A nanobody against a polysaccharide lyase beta-sandwich domain

The surface our nanobody covers is a patch of beta strands and adjoining loops, mixing hydrophobic side chains with polar groups and lysines. It belongs to a polysaccharide lyase beta-sandwich domain-containing protein from Streptobacillus moniliformis. Every structure and every judgment about binding here comes from computation, not experiment.

Here is the target: MKRLDNVAHIIKKDNILAINSWKSDKLYFDGIEINNEISLIRKVNGTNVSLTIADPNHRLSEAKIVLDGYYTSKDLPVINKNNKTIITFKLDKNGMSKTINLIKK

And here is the starting nanobody: EVQLQESGGGLVQAGGSLRLSCAASGRTFSIYNMGWFRQAPGKEREFVAEIILEFGITYYADSVKGRFTISRDNAKNTVYLQMNSLKPEDTAVYYCAAYTSDDGNTQYWGQGTQVTVSS

Backbone model:
Amino acid sequence: MKRLDNVAHIIKKDNILAINSWKSDKLYFDGIEINNEISLIRKVNGTNVSLTIADPNHRLSEAKIVLDGYYTSKDLPVINKNNKTIITFKLDKNGMSKTINLIKK
Amino acid sequence: EVQLQESGGGLVQAGGSLRLSCAASGRTFSIYNMGWFRQAPGKEREFVAEIILEFGITYYADSVKGRFTISRDNAKNTVYLQMNSLKPEDTAVYYCAAYTSDDGNTQYWGQGTQVTVSS
Repeated sequence: MKRLDNVAHIIKKDNILAINSWKSDKLYFDGIEINNEISLIRKVNGTNVSLTIADPNHRLSEAKIVLDGYYTSKDLPVINKNNKTIITFKLDKNGMSKTINLIKK
Repeated sequence: EVQLQESGGGLVQAGGSLRLSCAASGRTFSIYNMGWFRQAPGKEREFVAEIILEFGITYYADSVKGRFTISRDNAKNTVYLQMNSLKPEDTAVYYCAAYTSDDGNTQYWGQGTQVTVSS
């Protein structure tokens, strides 16, 4: 477990990375940048990558996630630019965590 | 399709405990996570707790952290909400919810179970 002073708890084990961010400033770790108080779980299986995104306090209307490298998704549009993939994820106060599936290019 | 059935609600005095259960049936293999929401009279429904079934990772609303615990049985078809140190402000109808990641990103709801905490 890695705790970043007052900003997040990070657990990386095997092919799974879990980030719980509680600070509004940008957090970057292991090729993922997040800008919000969200929880994120990344699971990697070859070129198949899933992201599970939660807003536990149900206060956000959206979250922005930036990944190093290029990914595609059938679940939602992503923006590939400058060797980054930008994902804007809509959130709902009545919604639970959602998983999006990506393919690394 | 998924059906959800809550049970375990009731009347309890402040400081007491209750355990809610939610049993899932139907296409349960497609359920990715399960959780609890609650709605008090005149209030909007609010998130309480969630468990990501594959990872066993849990999330809680700030208002219940340290008092409520979400868990699941080994078969992944039933989740529980252990509610300790109950307060009158916990009085609400508690709804079970399940999210499926099958081709429709669908969130299913139970019928609700009443929890009443007397002072």

Numbering runs sequentially along each chain, with no antibody scheme. At the outset, the binder's CDR2 lies over the target's Ile16, Ile41 and Lys43, while CDR1, CDR3 and part of the framework meet the target's stretch from Lys93 to Thr99. Each variant is built on the best design so far, the baseline, and compared with it.

Variant 1. We begin with phenylalanine in place of Tyr59 in CDR2 and proline in place of Ala98 in CDR3, and the design ranks lower. Tyr59 rests against the target's Ser39, Ala54 and Pro56, while Ala98 only grazes its Met96. The variant cannot be placed reliably, so either the missing hydroxyl or proline's backbone constraint could be responsible.

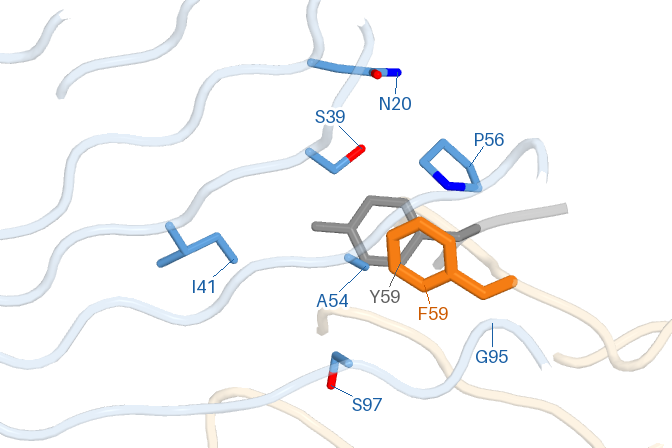
Phenylalanine in place of Tyr59, with the old side chain gray, the new one orange and target residues, including Ser39, Ala54 and Pro56, blue. Each close-up shows one of several predicted models, with close polar atoms joined by dashes; the text follows the consensus of the predictions, so the two can differ.

Variant 2. With histidine in place of Ile52 and glutamine in place of Tyr59, both in CDR2, the modelled interface deteriorates. No dependable binding arrangement emerges. Ile52 normally meets the target's Ile41, so both swaps put polar groups where nonpolar surfaces touch, a plausible cost that we cannot divide between them.

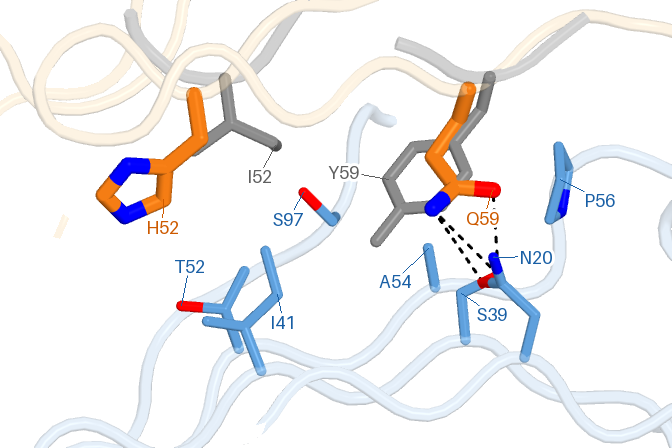
Histidine in place of Ile52 and glutamine in place of Tyr59, with target Ser39, Ile41, Ala54 and Pro56.

Variant 3. Methionine in place of Tyr99 in CDR3 comes out ahead in the prediction. Tyrosine lies against the target's Lys98, and methionine reaches both that lysine and Met96. The binder's Glu54 also gains packing against the target's Lys43. A flexible hydrophobic chain seems to fit here better than a rigid ring, and this becomes the baseline.

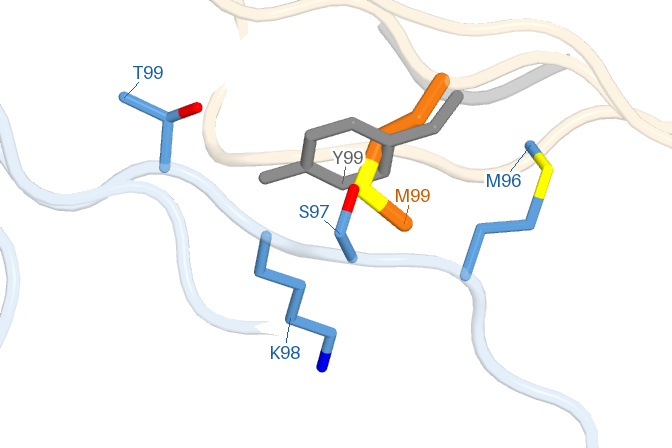
Methionine in place of Tyr99, beside target Met96 and Lys98.

Variant 4. Now take leucine in place of Phe55 in CDR2 and leucine in place of Met99 in CDR3. The design is predicted to bind much more weakly. Phe55 covers the target's Ile16, Ile41 and Lys43, and Met99 its Met96 and Lys98. Both sites stay hydrophobic, so shape may be the issue, but the modelled complex is too uncertain to show where.

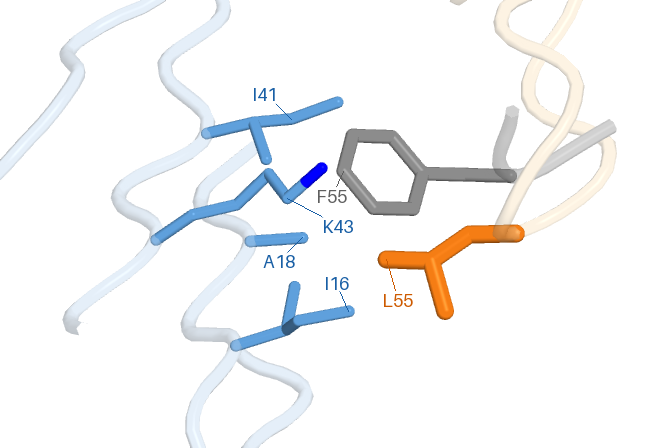
Leucine in place of Phe55, near target Ile16, Ile41 and Lys43.

Variant 5. Asparagine in place of Gly35 in CDR1, with methionine in place of Glu50 in CDR2, ranks far lower and yields no trustworthy structure. Glu50 hydrogen-bonds to both the backbone and side chain of the target's Ser97, which methionine cannot reproduce. Gly35 sits just beside the target's Met96, so adding a side chain might also cause crowding.

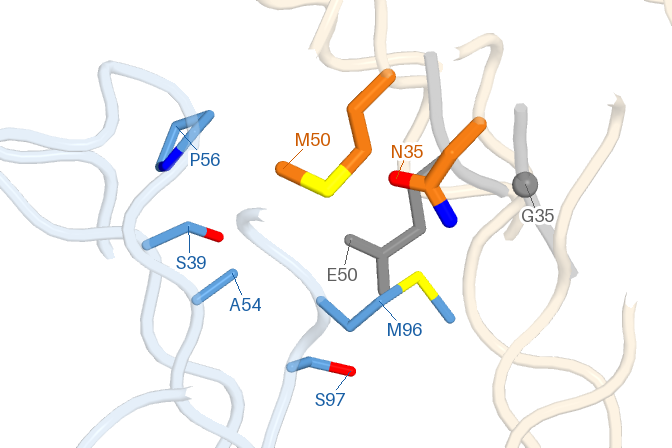
Asparagine in place of Gly35 and methionine in place of Glu50, near target Met96 and Ser97.

Variant 6. With tyrosine in place of Asn33 in CDR1, the modelled interface deteriorates sharply. The small amide hydrogen-bonds to the backbone of the target's Ser97, next to Met96. The prediction finds no convincing placement for the variant, and I would infer that the ring is too bulky for this spot.

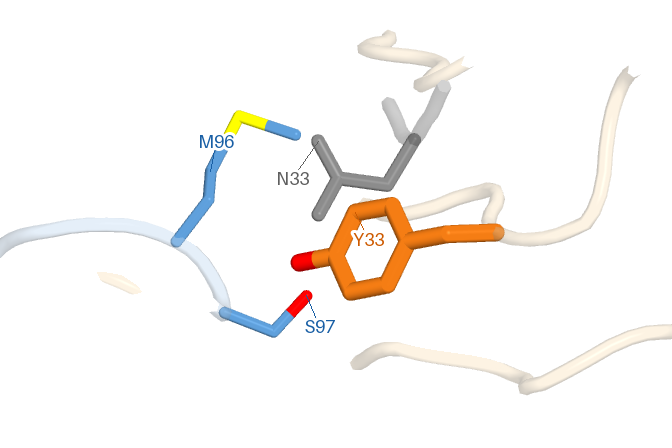
Tyrosine in place of Asn33, beside target Met96 and Ser97.

Variant 7. Asparagine in place of Tyr32 in CDR1, together with valine in place of Ala98 in CDR3, is predicted to bind more tightly. Tyr32 starts out against the target's Thr52 and Thr99, but in the current baseline only skims Thr99. Asparagine hydrogen-bonds to that threonine, while position 98 remains marginal to the target's Met96. The new bond is the likelier explanation, though it is not tested alone. We carry both swaps forward.

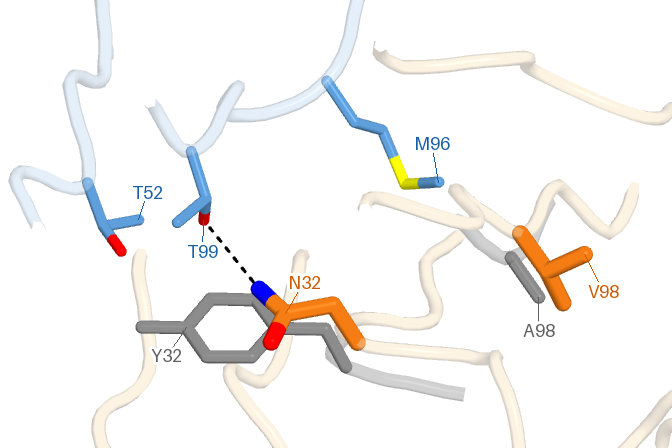
Asparagine in place of Tyr32 and valine in place of Ala98, with target Thr52, Met96 and Thr99.

Variant 8. Leucine in place of Ile57 in CDR2 comes out far behind in the prediction. Both isomers contact the target's Ile41, so the local contacts don't explain it. Farther away, the binder's Phe37 gains contact with the target's Gly95, but Arg45, Gln107 and Trp109 all lose their hold on the target's Asn94. Perhaps the altered branching shifts how the whole nanobody sits.

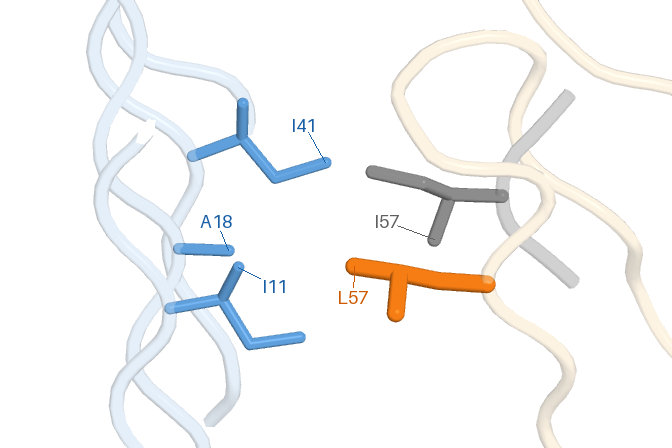
Leucine in place of Ile57, with target Ile11, Ala18 and Ile41.

Variant 9. Put histidine in place of Gln107 in CDR3, and the design ranks much lower. Glutamine hydrogen-bonds to the target's backbone at Asn94 and Met96 and lies against its Gly95 and Met96. Histidine merely brushes those last two, probably lacking the amide's reach and geometry. The binder's Asn33 gains a bond to the target's Ser97, but Arg45 loses its bond to the target's Asn94.

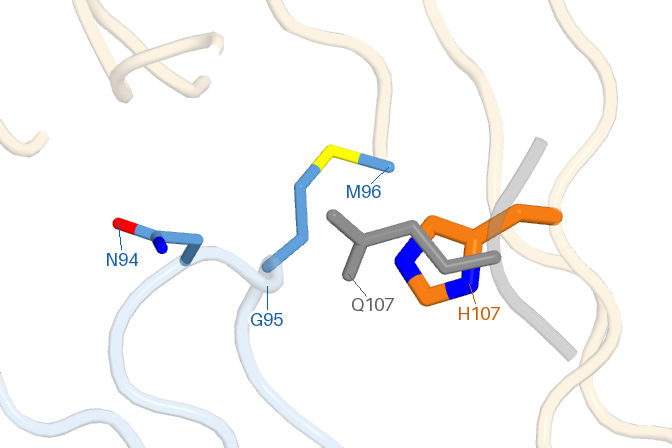
Histidine in place of Gln107, beside target Asn94, Gly95 and Met96.

Variant 10. Histidine in place of Asn33 in CDR1, with methionine in place of Phe55 in CDR2, makes the modelled interface deteriorate greatly. Histidine keeps the backbone bond to the target's Ser97 and adds contacts from its Met96 through Thr99. Methionine, however, leaves the target's Ile41 and Lys43, touching Ile11 and Ile16, and the binder's Arg45 and Trp109 release the target's Asn94. Whichever swap is responsible, more local contacts do not guarantee a better prediction.

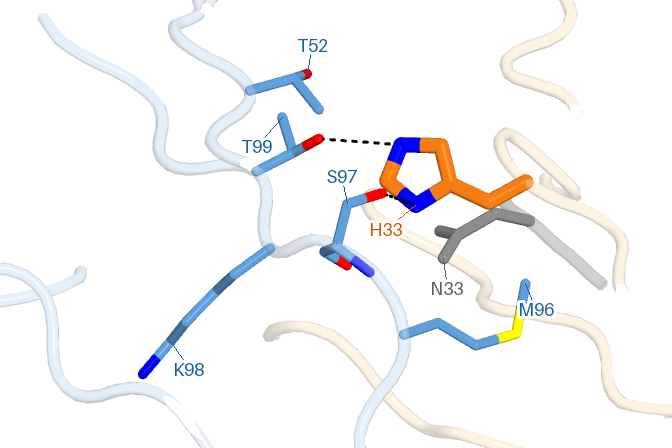
Histidine in place of Asn33, with target Met96, Ser97, Lys98 and Thr99.

Variant 11. Tyrosine in place of Met99 in CDR3, restoring the original residue, comes out behind in the prediction. Methionine here contacts the target's Met96, whereas tyrosine contacts its Lys98. Asn32 also loses its bond to the target's Thr99, and Glu54 its packing against the target's Lys43. This agrees with variant 3 and suggests that reaching Met96 matters.

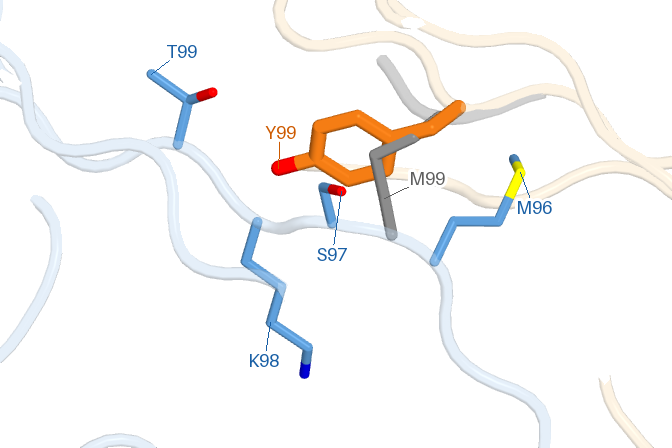
Tyrosine in place of Met99, beside target Met96, Lys98 and Thr99.

Variant 12. Next come proline in place of Ala97 and aspartate in place of Asn105, both in CDR3. Predicted binding is far weaker, and the complex has no reliable geometry. Ala97 nestles against the target's Met96, while Asn105 lies along its Lys98 and hydrogen-bonds to its Thr99 backbone. Proline could distort the strand, and aspartate gives up the amide's hydrogen-bond donor.

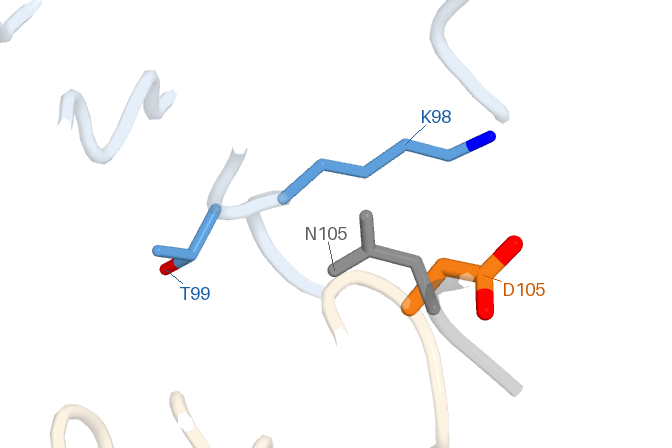
Aspartate in place of Asn105, near target Lys98 and Thr99.

Variant 13. With histidine in place of Tyr59 in CDR2 and threonine in place of Ser101 in CDR3, the design ranks far lower. Histidine gains a hydrogen bond to the target's Ser39 and keeps touching its Pro56, but drops Ala54. Position 101 stays peripheral. At the target's Ser97, Asn33 gains a bond and Glu50 loses packing, and Arg45 again lets go of the target's Asn94. Tyrosine's broader coverage may matter, although every swap at 59 has had a companion.

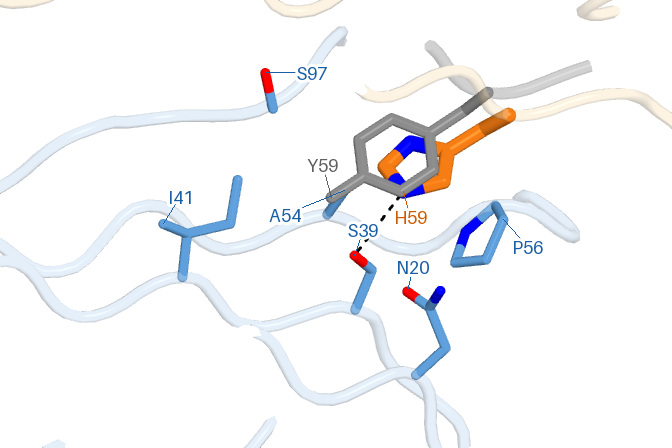
Histidine in place of Tyr59, near target Ser39, Ala54 and Pro56.

Variant 14. Valine in place of Phe55 in CDR2, with alanine in place of Val98 in CDR3, improves the modelled interface. Valine only grazes the target's Ile16 and Ile41, Glu54 loses packing against the target's Lys43, and position 98 still just skims the target's Met96. These contacts don't account for the gain, but the large ring at 55 is evidently dispensable in this setting. This is our new baseline.

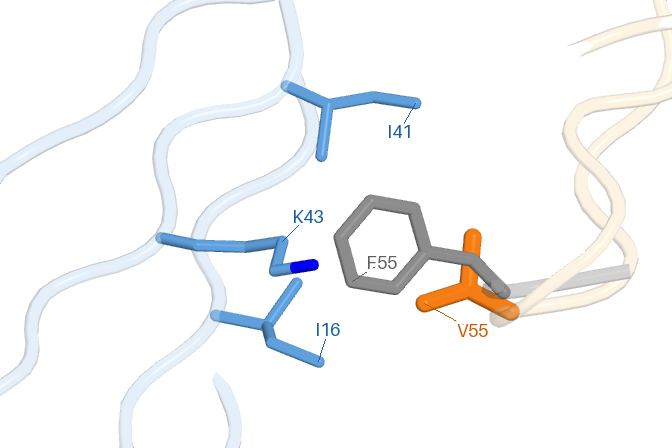
Valine in place of Phe55, with target Ile16, Ile41 and Lys43.

Variant 15. Serine in place of Ile57 in CDR2 and serine in place of Asn105 in CDR3 leave the design far behind in the prediction. Ser57 hardly reaches the target's Ile41, and Ser105 keeps neither of asparagine's contacts with the target's Lys98 and Thr99, so both may be too short. Asn33 picks up the target's Met96, but Arg45 and Gln107 lose their bonds to its Asn94.

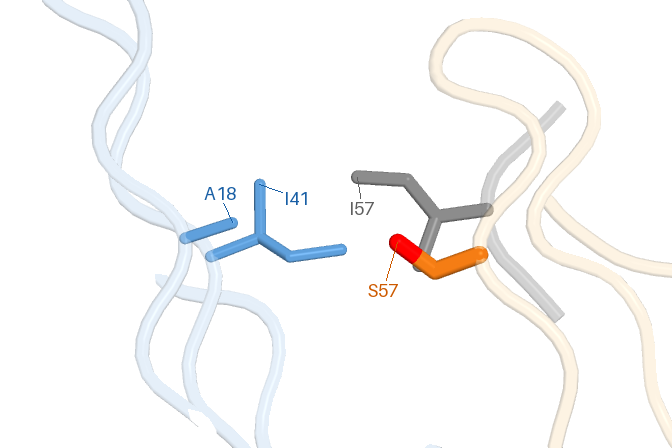
Serine in place of Ile57, near target Ala18 and Ile41.

Variant 16. Threonine in place of Ser101 and aspartate in place of Asn105, both in CDR3, give much weaker predicted binding. Threonine settles against the target's Thr99, aspartate forms a salt bridge with its Lys98, and Asn33 gains contact with its Met96. Yet position 105 loses the bond to the target's Thr99 backbone, and Arg45 the bond to its Asn94. The charge pair apparently cannot compensate, though neither swap is isolated.

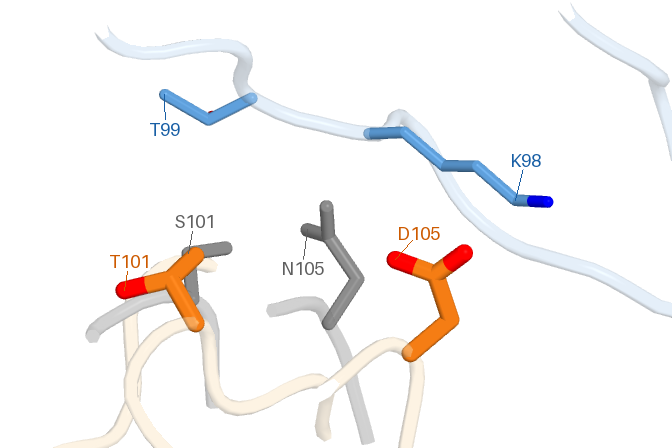
Threonine in place of Ser101 and aspartate in place of Asn105, beside target Lys98 and Thr99.

The best design overall is variant 14, which ranks far higher than the start and has a confidently predicted interface. It carries Asn32, Val55 and Met99, with position 98 back to alanine.

Here is its sequence: EVQLQESGGGLVQAGGSLRLSCAASGRTFSINNMGWFRQAPGKEREFVAEIILEVGITYYADSVKGRFTISRDNAKNTVYLQMNSLKPEDTAVYYCAAMTSDDGNTQYWGQGTQVTVSS

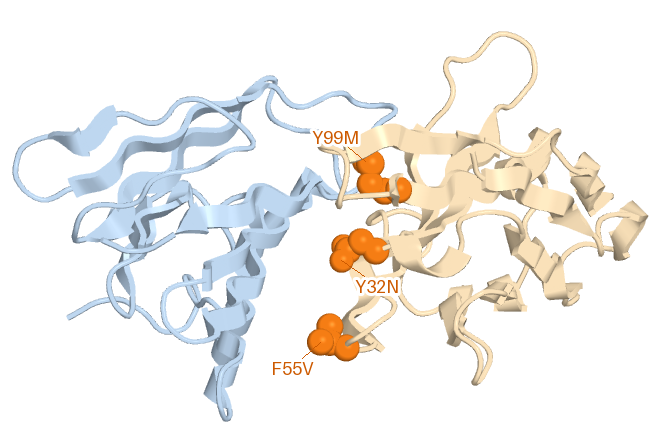
The whole final complex, with the target pale blue, the binder pale orange and the side chains that differ from the start as orange spheres.

So what does this target want? The predictions favor a binder that grips its stretch from Lys93 to Thr99 with well-placed hydrogen bonds: amides at binder positions 32, 33, 105 and 107, and glutamate at 50. They favor nonpolar company for the target's Met96, from the binder's Phe37, small Ala97 and flexible Met99. The single swaps at 33, 99 and 107 give the clearest evidence here.

Across the target's strands, the favored design keeps isoleucines at 52 and 57 against Ile41 and tyrosine at 59 over Ser39, Ala54 and Pro56, while valine suffices at 55. Several interface residues are never varied, including Phe47, against the target's Pro56 and His58, and Glu44 and Glu54, paired with its Lys93 and Lys43.

The predictions argue against rings at 33, 99 and 107 and leucine at 57, and, less directly, against prolines at 97 and 98 or aspartate at 105. Finally, watch the bond from the binder's Arg45 to the target's Asn94. Whether it is cause or symptom, every variant seen to lose it ranks far lower.